A tyrosine on one of the target's helices lay right beneath the third helix of a 71-residue minibinder, with a proline-bearing strand nearby. The target was an ABC-type transport auxiliary lipoprotein component domain-containing protein from Bryobacterales. Every structure described here was modelled, and each shift in binding was a computed prediction that no experiment checked.

The target sequence: MPKTLHTVAIPAFGNITTRYKLTDRLPEAFSREFITRTRYRVVPDPNQADAVLTGAVNNYTSFPVIFDPTTNRAAAVEVHVILQVKLTERATGKVLFDRPRLEISERYEISLDPTQYFEESDDALDRASKLVAKQVVSSVLNAF

The starting binder: SFEDRLKKLFEELFEENKSKIKSEEDVNKLAREMQKTISEKMGEPLTEEQQSRFILIMLAHLPEILEILNQ

Here is the predicted structure of the unmutated complex.
């Protein structure tokens, strides 16, 4: 983020293909990352922000991975997200950061108890949103 | 229902392919291939919830999968 910019707004993310619920979680996850890792303030109105972070989710894919087949405790979900992210200076329209195809993958361990896994599916979206926010904010910060 | 159709497709594909399982790598490859095949039969990419349901059904089969791997 340039030194002259102090505030950022993070409006709702869109979808390109399938309507993913992940997009509903992303603004909050981005806001937390910006607040904790930067000196910039997050403001609710993009018309009053110095910069606006916009984007859309192109694809979300998750599948199980087994690692340690001798126990029932060692399974993970591998998550792949493809998204578009752009940071624009509001006053000038200048594009500060543009990743038209940002690919993110991570793996997280899951419970092998089917009852526990069912409850964890909402937790999976929260984990994915935090993962995306962490990597996107890192990428934005590294561009400056 | 979607869940009933998913379970049916999963069972059919699993039974059809479980003899090919020799290693953990085979299990993980099969999971990817089955999910892709189910998506194709549904006519659209799976939603997050549908993907989670697939994972749940796969986990319910883990005891059988582990028996196959331990042969």
């Amino acid at each position: 983020m340039p030194k002259t910019l102090h505030t950022v707004a993070i409006p709702a993310f869109g979808n390109i293909t399938t309507r993913y619920k992940l997009t509903d979680r992303l603004p909050e996850a981005f806001s937390r990352e910006f607040i904790t890792r930067t000196r910039y303030r997050v403001v609710p109105d993009p018309n009053q922000a110095d910069a606006v972070l916009t984007g859309a989710v192109n694809n979300y894919t998750s599948f199980p991975v087994i690692f340690d087949p001798t126990t029932n405790r060692a399974a993970a979900v591998e998550v792949h997200v493809i998204l578009q992210v752009k940071l624009t200076e509001r006053a000038t329209g200048k594009v500060l950061f543009d990743r038209p195809r940002l690919e993110i993958s991570e793996r997280y361990e899951i419970s092998l108890d089917p009852t526990q896994y069912f409850e964890e599916s909402d937790d999976a979206l929260d984990r994915a949103s935090k993962l995306v926010a962490k990597q996107v904010v890192s990428s934005v910060l590294n561009a400056f | 229902s979607f869940e009933d159709r998913l379970k049916k497709l999963f069972e059919e594909l699993f039974e059809e392919n479980k003899s090919k399982i020799k290693s953990e790598e085979d299990v993980n490859k099969l999971a990817r291939e089955m999910q892709k095949t189910i998506s194709e039969k549904m006519g659209e990419p799976l939603t997050e919830e549908q993907q989670s349901r697939f994972i749940l059904i796969m986990l319910a089969h883990l005891p059988e999968i582990l028996e196959i791997l331990n042969q």

That tyrosine was the target's Y117. In the starting model, the binder's third helix met it through S52, I55, L56 and L59, while the second helix ran along the target's strand from S62 to I66. A binder loop between those helices reached toward the target's Y20 and K21. Each design was made from, and compared with, the best one so far, called the template.

The first design made the change A60L on the binder's third helix, where alanine had no consistent contact with the target. Predicted affinity was essentially unchanged, and the template stayed. The leucine reached the target's P114, and binder E24 formed a salt bridge with target R73, but binder I55 and L59 each lost some packing. Those gains and losses may have cancelled out.

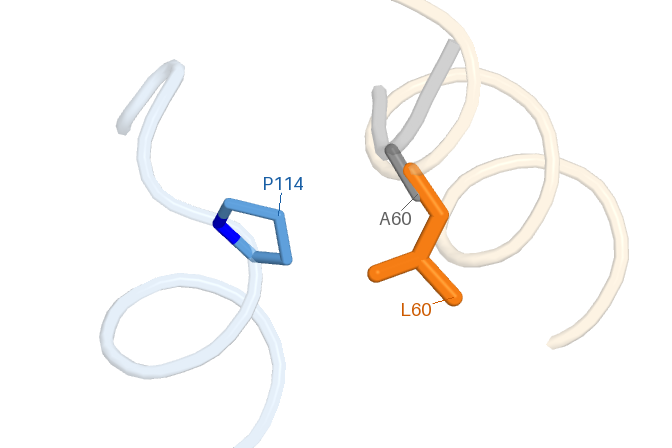
A60L beside the target's P114, with the old side chain in gray, the new one in orange and target residues in blue. Throughout, dashed lines are the polar contacts of just the one model drawn; only those that persist from model to model count as bonds in the text.

Next came E49F in the binder's loop, replacing a glutamate that only grazed the target's K21. Predicted affinity decreased, so the change was dropped. The phenylalanine found no lasting partner. It probably left a greasy ring exposed where a polar side chain had been comfortable near the lysine.

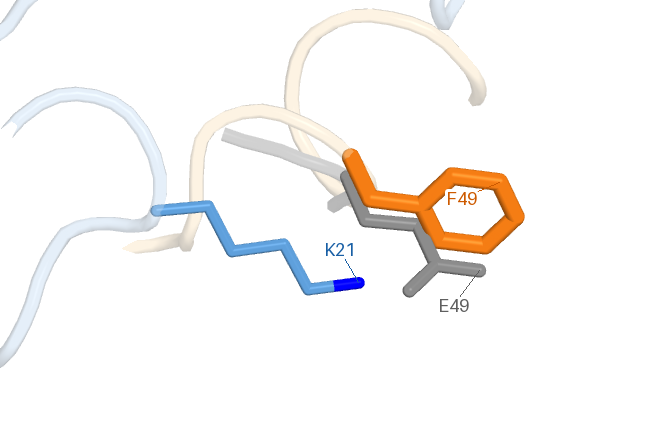
E49F and the target's K21.

Binder L62, on the third helix, rested against the target's I66 and L112. With L62N, predicted affinity decreased sharply, and the design was discarded. The model could no longer place the binder with confidence, so there were no new contacts to interpret. Asparagine's amide needs hydrogen-bond partners, which those hydrophobic side chains could not have supplied.

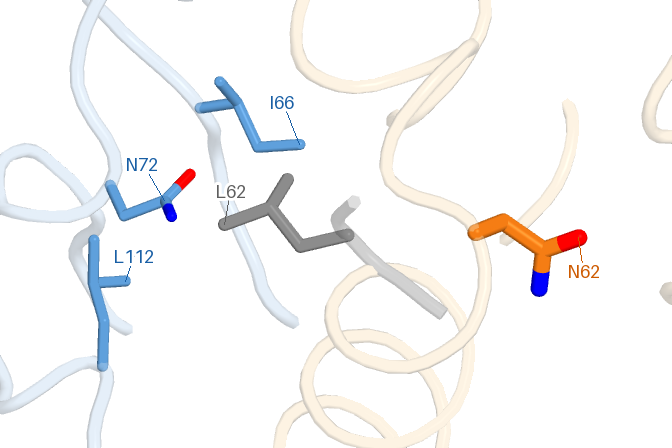
L62N laid onto the template's pose, with the target's I66, N72 and L112.

One design combined S39A on the binder's second helix with S52P and A60L on the third. Neither S39 nor A60 had a steady hold on the target, while S52 hydrogen-bonded to the target's Y117. Predicted affinity increased, and this became the template, with all three changes carried forward.

A39 still made no regular contact, P52 brushed the target's Y117 and S121, and L60 met its P114. Binder N28 also gained a hydrogen bond to the backbone of target F67, and binder E49 settled against target K21, though some third-helix packing was lost. Proline can suit the beginning of a helix, so it may have helped fix the local shape. Still, no single change could take the credit, and A60L had made little difference alone.

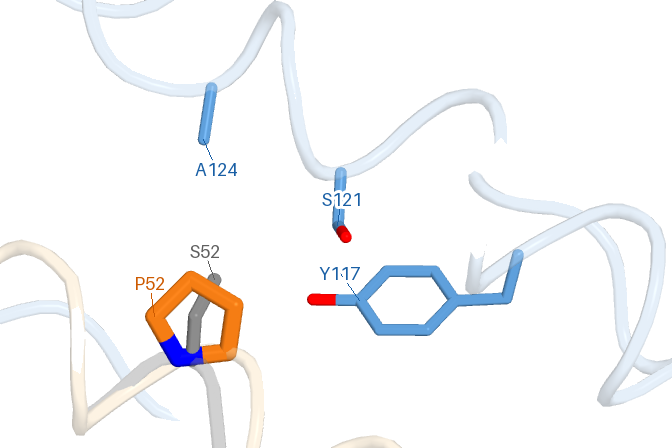
S52P with the target's Y117, S121 and A124.

E11D shortened a glutamate on the binder's first helix that had no sustained contact with the target. Predicted affinity held steady, and the template was kept. The aspartate also stayed clear of the target, so little effect was to be expected from a swap that preserved the charge.

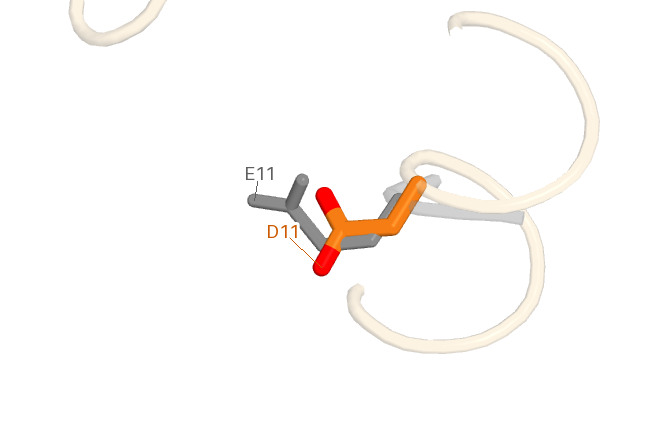
E11D, with no target residue near enough to be drawn.

In the template, binder E49 now both leaned on the target's K21 and formed a salt bridge with it. E49Q left predicted affinity about where it was and was not adopted. Glutamine kept the packing without the charge pairing. Taken with the phenylalanine result, this suggested that a flexible polar side chain mattered more here than a negative charge.

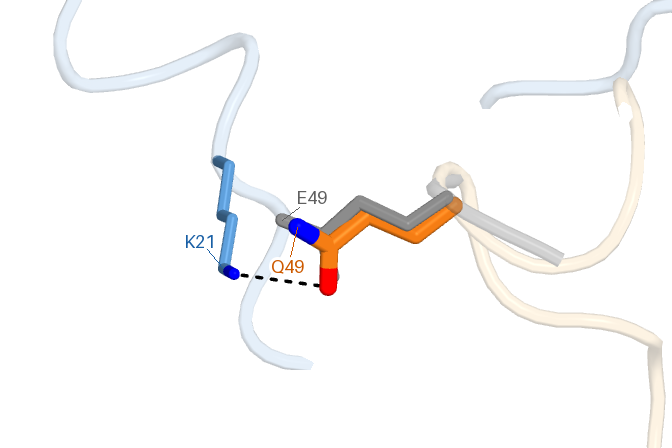
E49Q next to the target's K21.

The following design, L59V, altered a leucine on the binder's third helix that lay against the target's L112 and Y117. There was a large decrease in predicted affinity, and leucine stayed. Valine still touched L112 but no longer reached Y117. It is shorter and less at home in a helix, so being hydrophobic was apparently not enough.

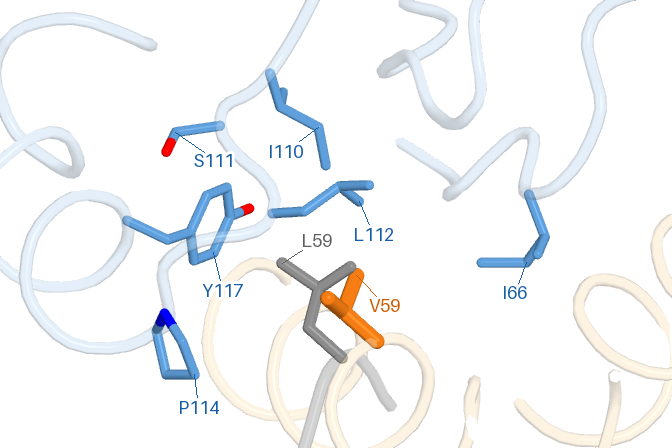
L59V among the target's I66, I110, L112, P114 and Y117.

F54I, I55L and L66Q were then introduced together along the binder's third helix. F54 had covered the target's P64, I55 had contacted its P64, V77 and Y117, and binder L66 had rested on its F67. Predicted affinity decreased steeply, and none of these changes was kept.

The binder shifted on the target. I54 only skimmed P64, L55 traded V77 and Y117 for the target's I66 and I110, and Q66 had no stable contact. Binder E48, L59 and L60 lost packing as well. The altered shapes seemed to have unseated the helix, although the blame could not be pinned on any one change.

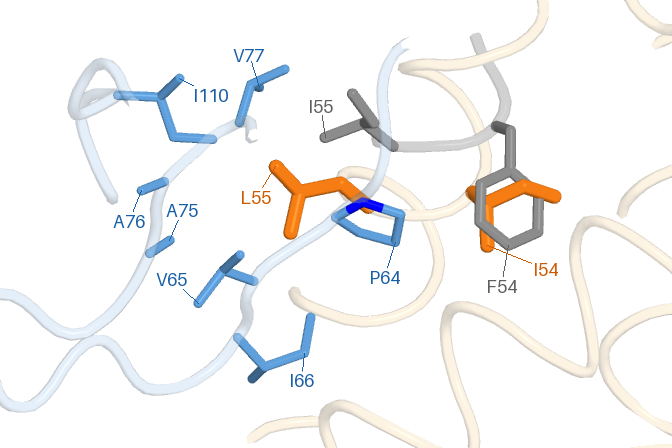
I55L and F54I with the target's P64, I66, V77 and I110.

On the binder's second helix, E24 lay against the target's F67 and made a salt bridge with its R73. The change E24V increased predicted affinity and gave a new template. Valine packed against the target's I66, binder L62 regained its contact with that residue, and binder M58 returned to target P64. Several contacts with target F67 disappeared. A compact nonpolar group near I66 was probably worth more than the salt bridge, since charge pairs open to water often contribute little.

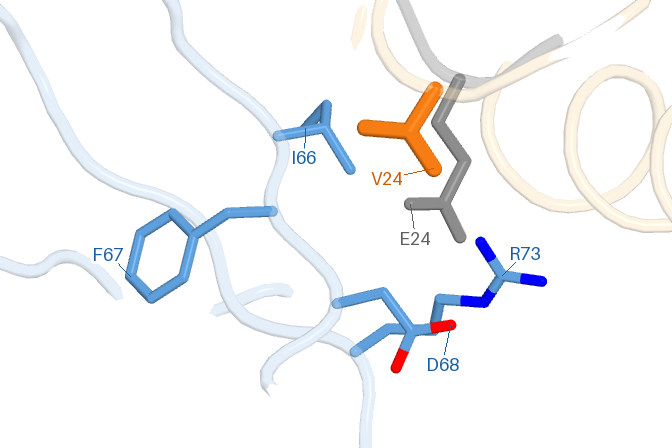
E24V with the target's I66, F67, D68 and R73.

Binder E48 sat in the loop, packed among the target's Y20, K21, Y60 and L125 and hydrogen-bonded to the backbone of its K21 and L22. When it was changed in E48Y, predicted affinity decreased greatly, and the template stood. No reliable binding arrangement emerged. A bulky tyrosine presumably could not reproduce the way a small carboxylate accepts hydrogen bonds from neighbouring backbone NH groups.

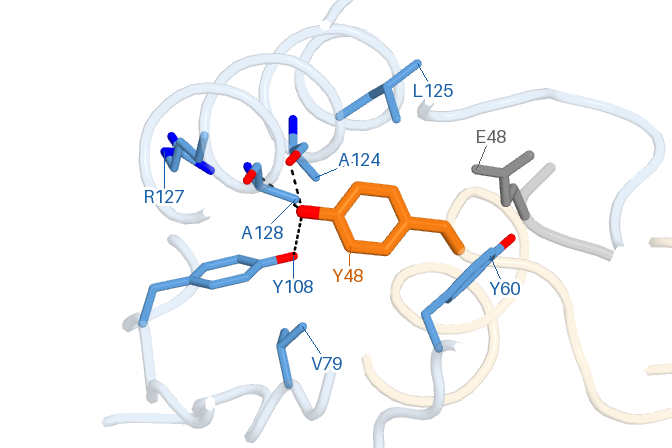
E48Y with the target's Y60, Y108, A124 and L125.

Another design tried M58Y on the binder's third helix, where methionine touched the target's P64. Predicted affinity increased, and the tyrosine joined the template. It packed against the same proline, while binder L62 lost contact with target L112. The contacts alone did not explain the gain. Aromatic rings often stack well on proline, however, and a stiffer side chain may have covered it better than methionine did.

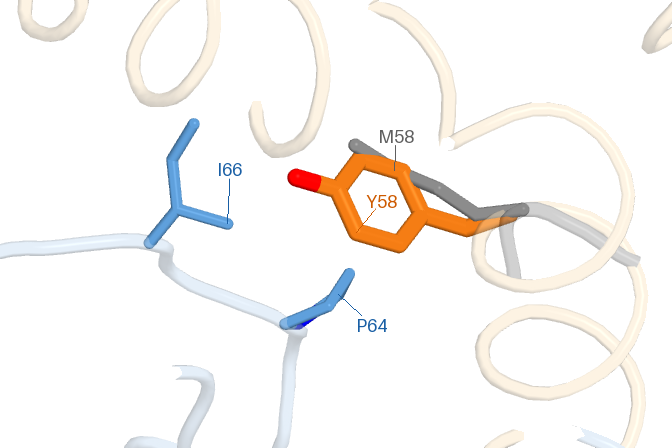
M58Y beside the target's P64 and I66.

L60W put a large ring in place of the binder leucine that touched the target's P114. Predicted affinity showed no real change, so L60 remained. Tryptophan contacted the same proline and gained no other partner, suggesting that its extra surface went mostly unused.

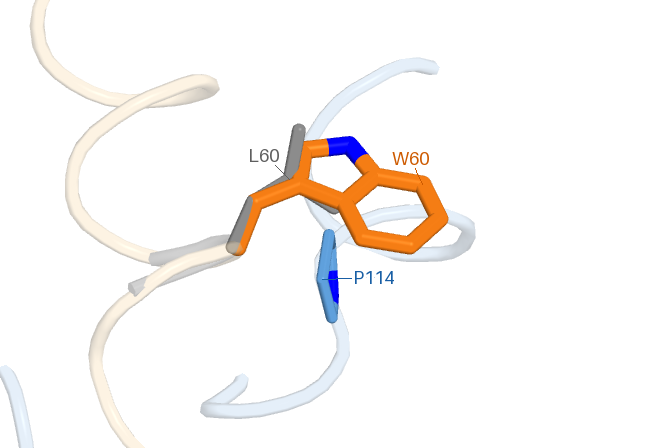
L60W and the target's P114.

Near the end of the binder's third helix, L66 by now made only glancing contact with the target's I66 and N72. L66M decreased predicted affinity and was set aside. Methionine still grazed I66 but not N72. Such faint contacts hardly accounted for the result, and leucine may instead have been helping to support the binder's own fold.

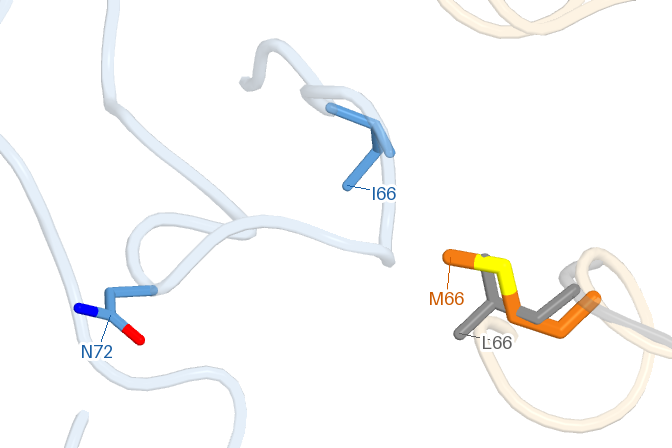
Binder L66M near the target's I66 and N72.

E48L returned to the binder's loop glutamate, which nestled against the target's Y20, K21, Y60 and L125 and bonded to the backbone of its K21 and L22. The decrease in predicted affinity was large, and glutamate was retained. Leucine packed against the target's L22 and Y60, but the backbone hydrogen bonds were gone, and binder E49 lost its packing on target K21. Since tyrosine had fared badly too, the likely requirement was the carboxylate itself, for which hydrophobic contact did not compensate.

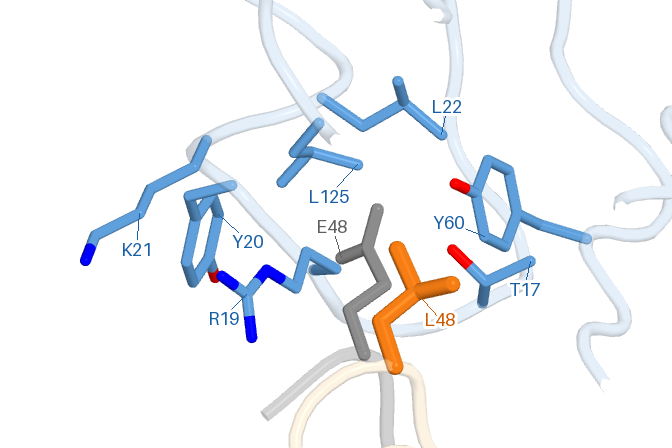
E48L with the target's Y20, K21, L22, Y60 and L125.

With L60F, a different ring replaced the binder leucine lying on the target's P114. Predicted affinity stayed level, as did the choice of template. Phenylalanine simply took over the P114 contact. Alanine, leucine, tryptophan and phenylalanine had each fared similarly in their single-change comparisons, so this position appeared to be a tolerant edge of the interface.

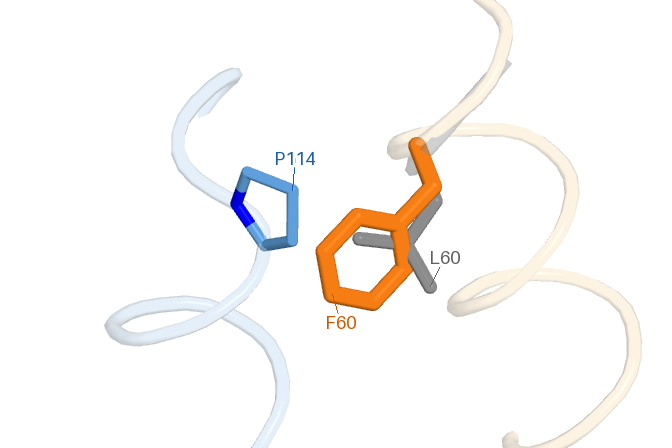
L60F beside the target's P114.

Binder Q51, at the start of the third helix, hydrogen-bonded to the backbone of the target's Y60 and S62, made a further bond to S62, and packed against its T61. Q51R brought a steep decrease in predicted affinity and was rejected. Arginine kept a bond to S62 and lay against T61 and S62, but lost the backbone bonds. Binder I55 and L56 also gave up packing on the target's F63 and F118, respectively.

Glutamine's amide can both donate and accept hydrogen bonds, which suits the exposed edge of a strand. Arginine's side chain is longer and only donates, which probably explained the poor fit.

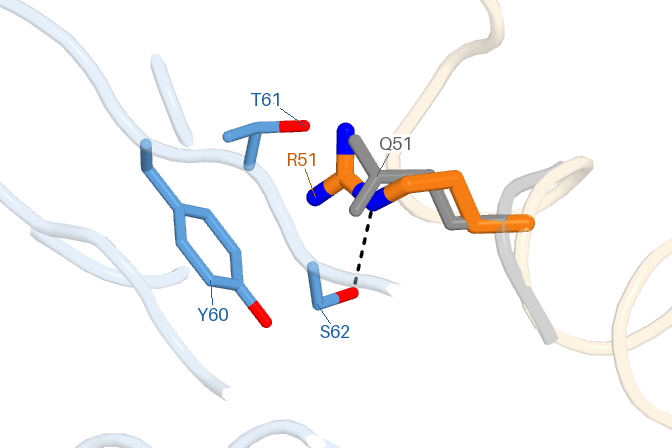
Q51R with the target's Y60, T61 and S62.

P52H, F54W and L66Y together placed new aromatic side chains along the binder's third helix. P52 had rested on the target's Y117 and F54 on its P64, while binder L66 had only brushed the target's I66 and N72. Predicted affinity decreased, leaving the template in place.

H52 hydrogen-bonded to the target's Y117 and packed against its Y117 and S121, W54 spanned its F63 and P64, and Y66 reached its P69. Yet binder Q35 lost its bond to the backbone of target S62, and binder E49 let go of target K21. The larger side chains may have won local contacts at the expense of the overall fit, but their separate effects were unknown.

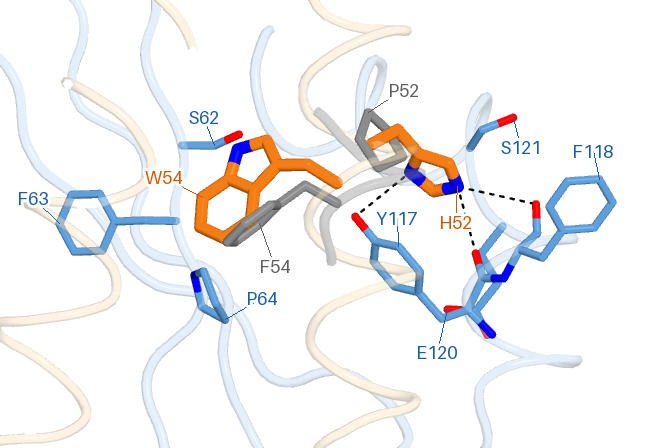
P52H and F54W with the target's F63, P64, Y117 and S121.

The best design overall was therefore the template established by M58Y, carrying E24V, S39A, S52P, M58Y and A60L. Its predicted affinity was far higher than that of the starting binder, and its interface was modelled with confidence.

Its sequence: SFEDRLKKLFEELFEENKSKIKSVEDVNKLAREMQKTIAEKMGEPLTEEQQPRFILIYLLHLPEILEILNQ

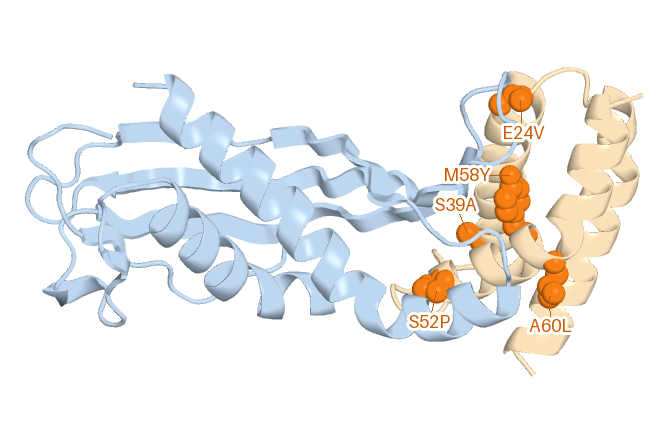
The whole final complex, with the target in pale blue, the binder in pale orange and the side chains that differ from the start as orange spheres.

For this target, the predictions favored polar anchors on exposed backbone beside a closely fitted hydrophobic surface. The anchors were glutamate at binder position 48, bonding to the target's K21 and L22, and glutamine at 51, bonding to its Y60 and S62. The hydrophobic surface did best with leucine at binder position 59 against the target's Y117, leucine at 62 and valine at 24 against its I66, and tyrosine at 58 on its P64. Binder F54 and I55 also covered that proline, and P52 touched Y117, though these were only ever changed in combinations.

Binder position 60 accepted nonpolar side chains of many sizes, 49 did better with glutamate or glutamine than with phenylalanine, and 66 preferred leucine to methionine. The predictions argued most strongly against replacing either anchor, shortening binder L59, or putting a small polar residue at binder position 62.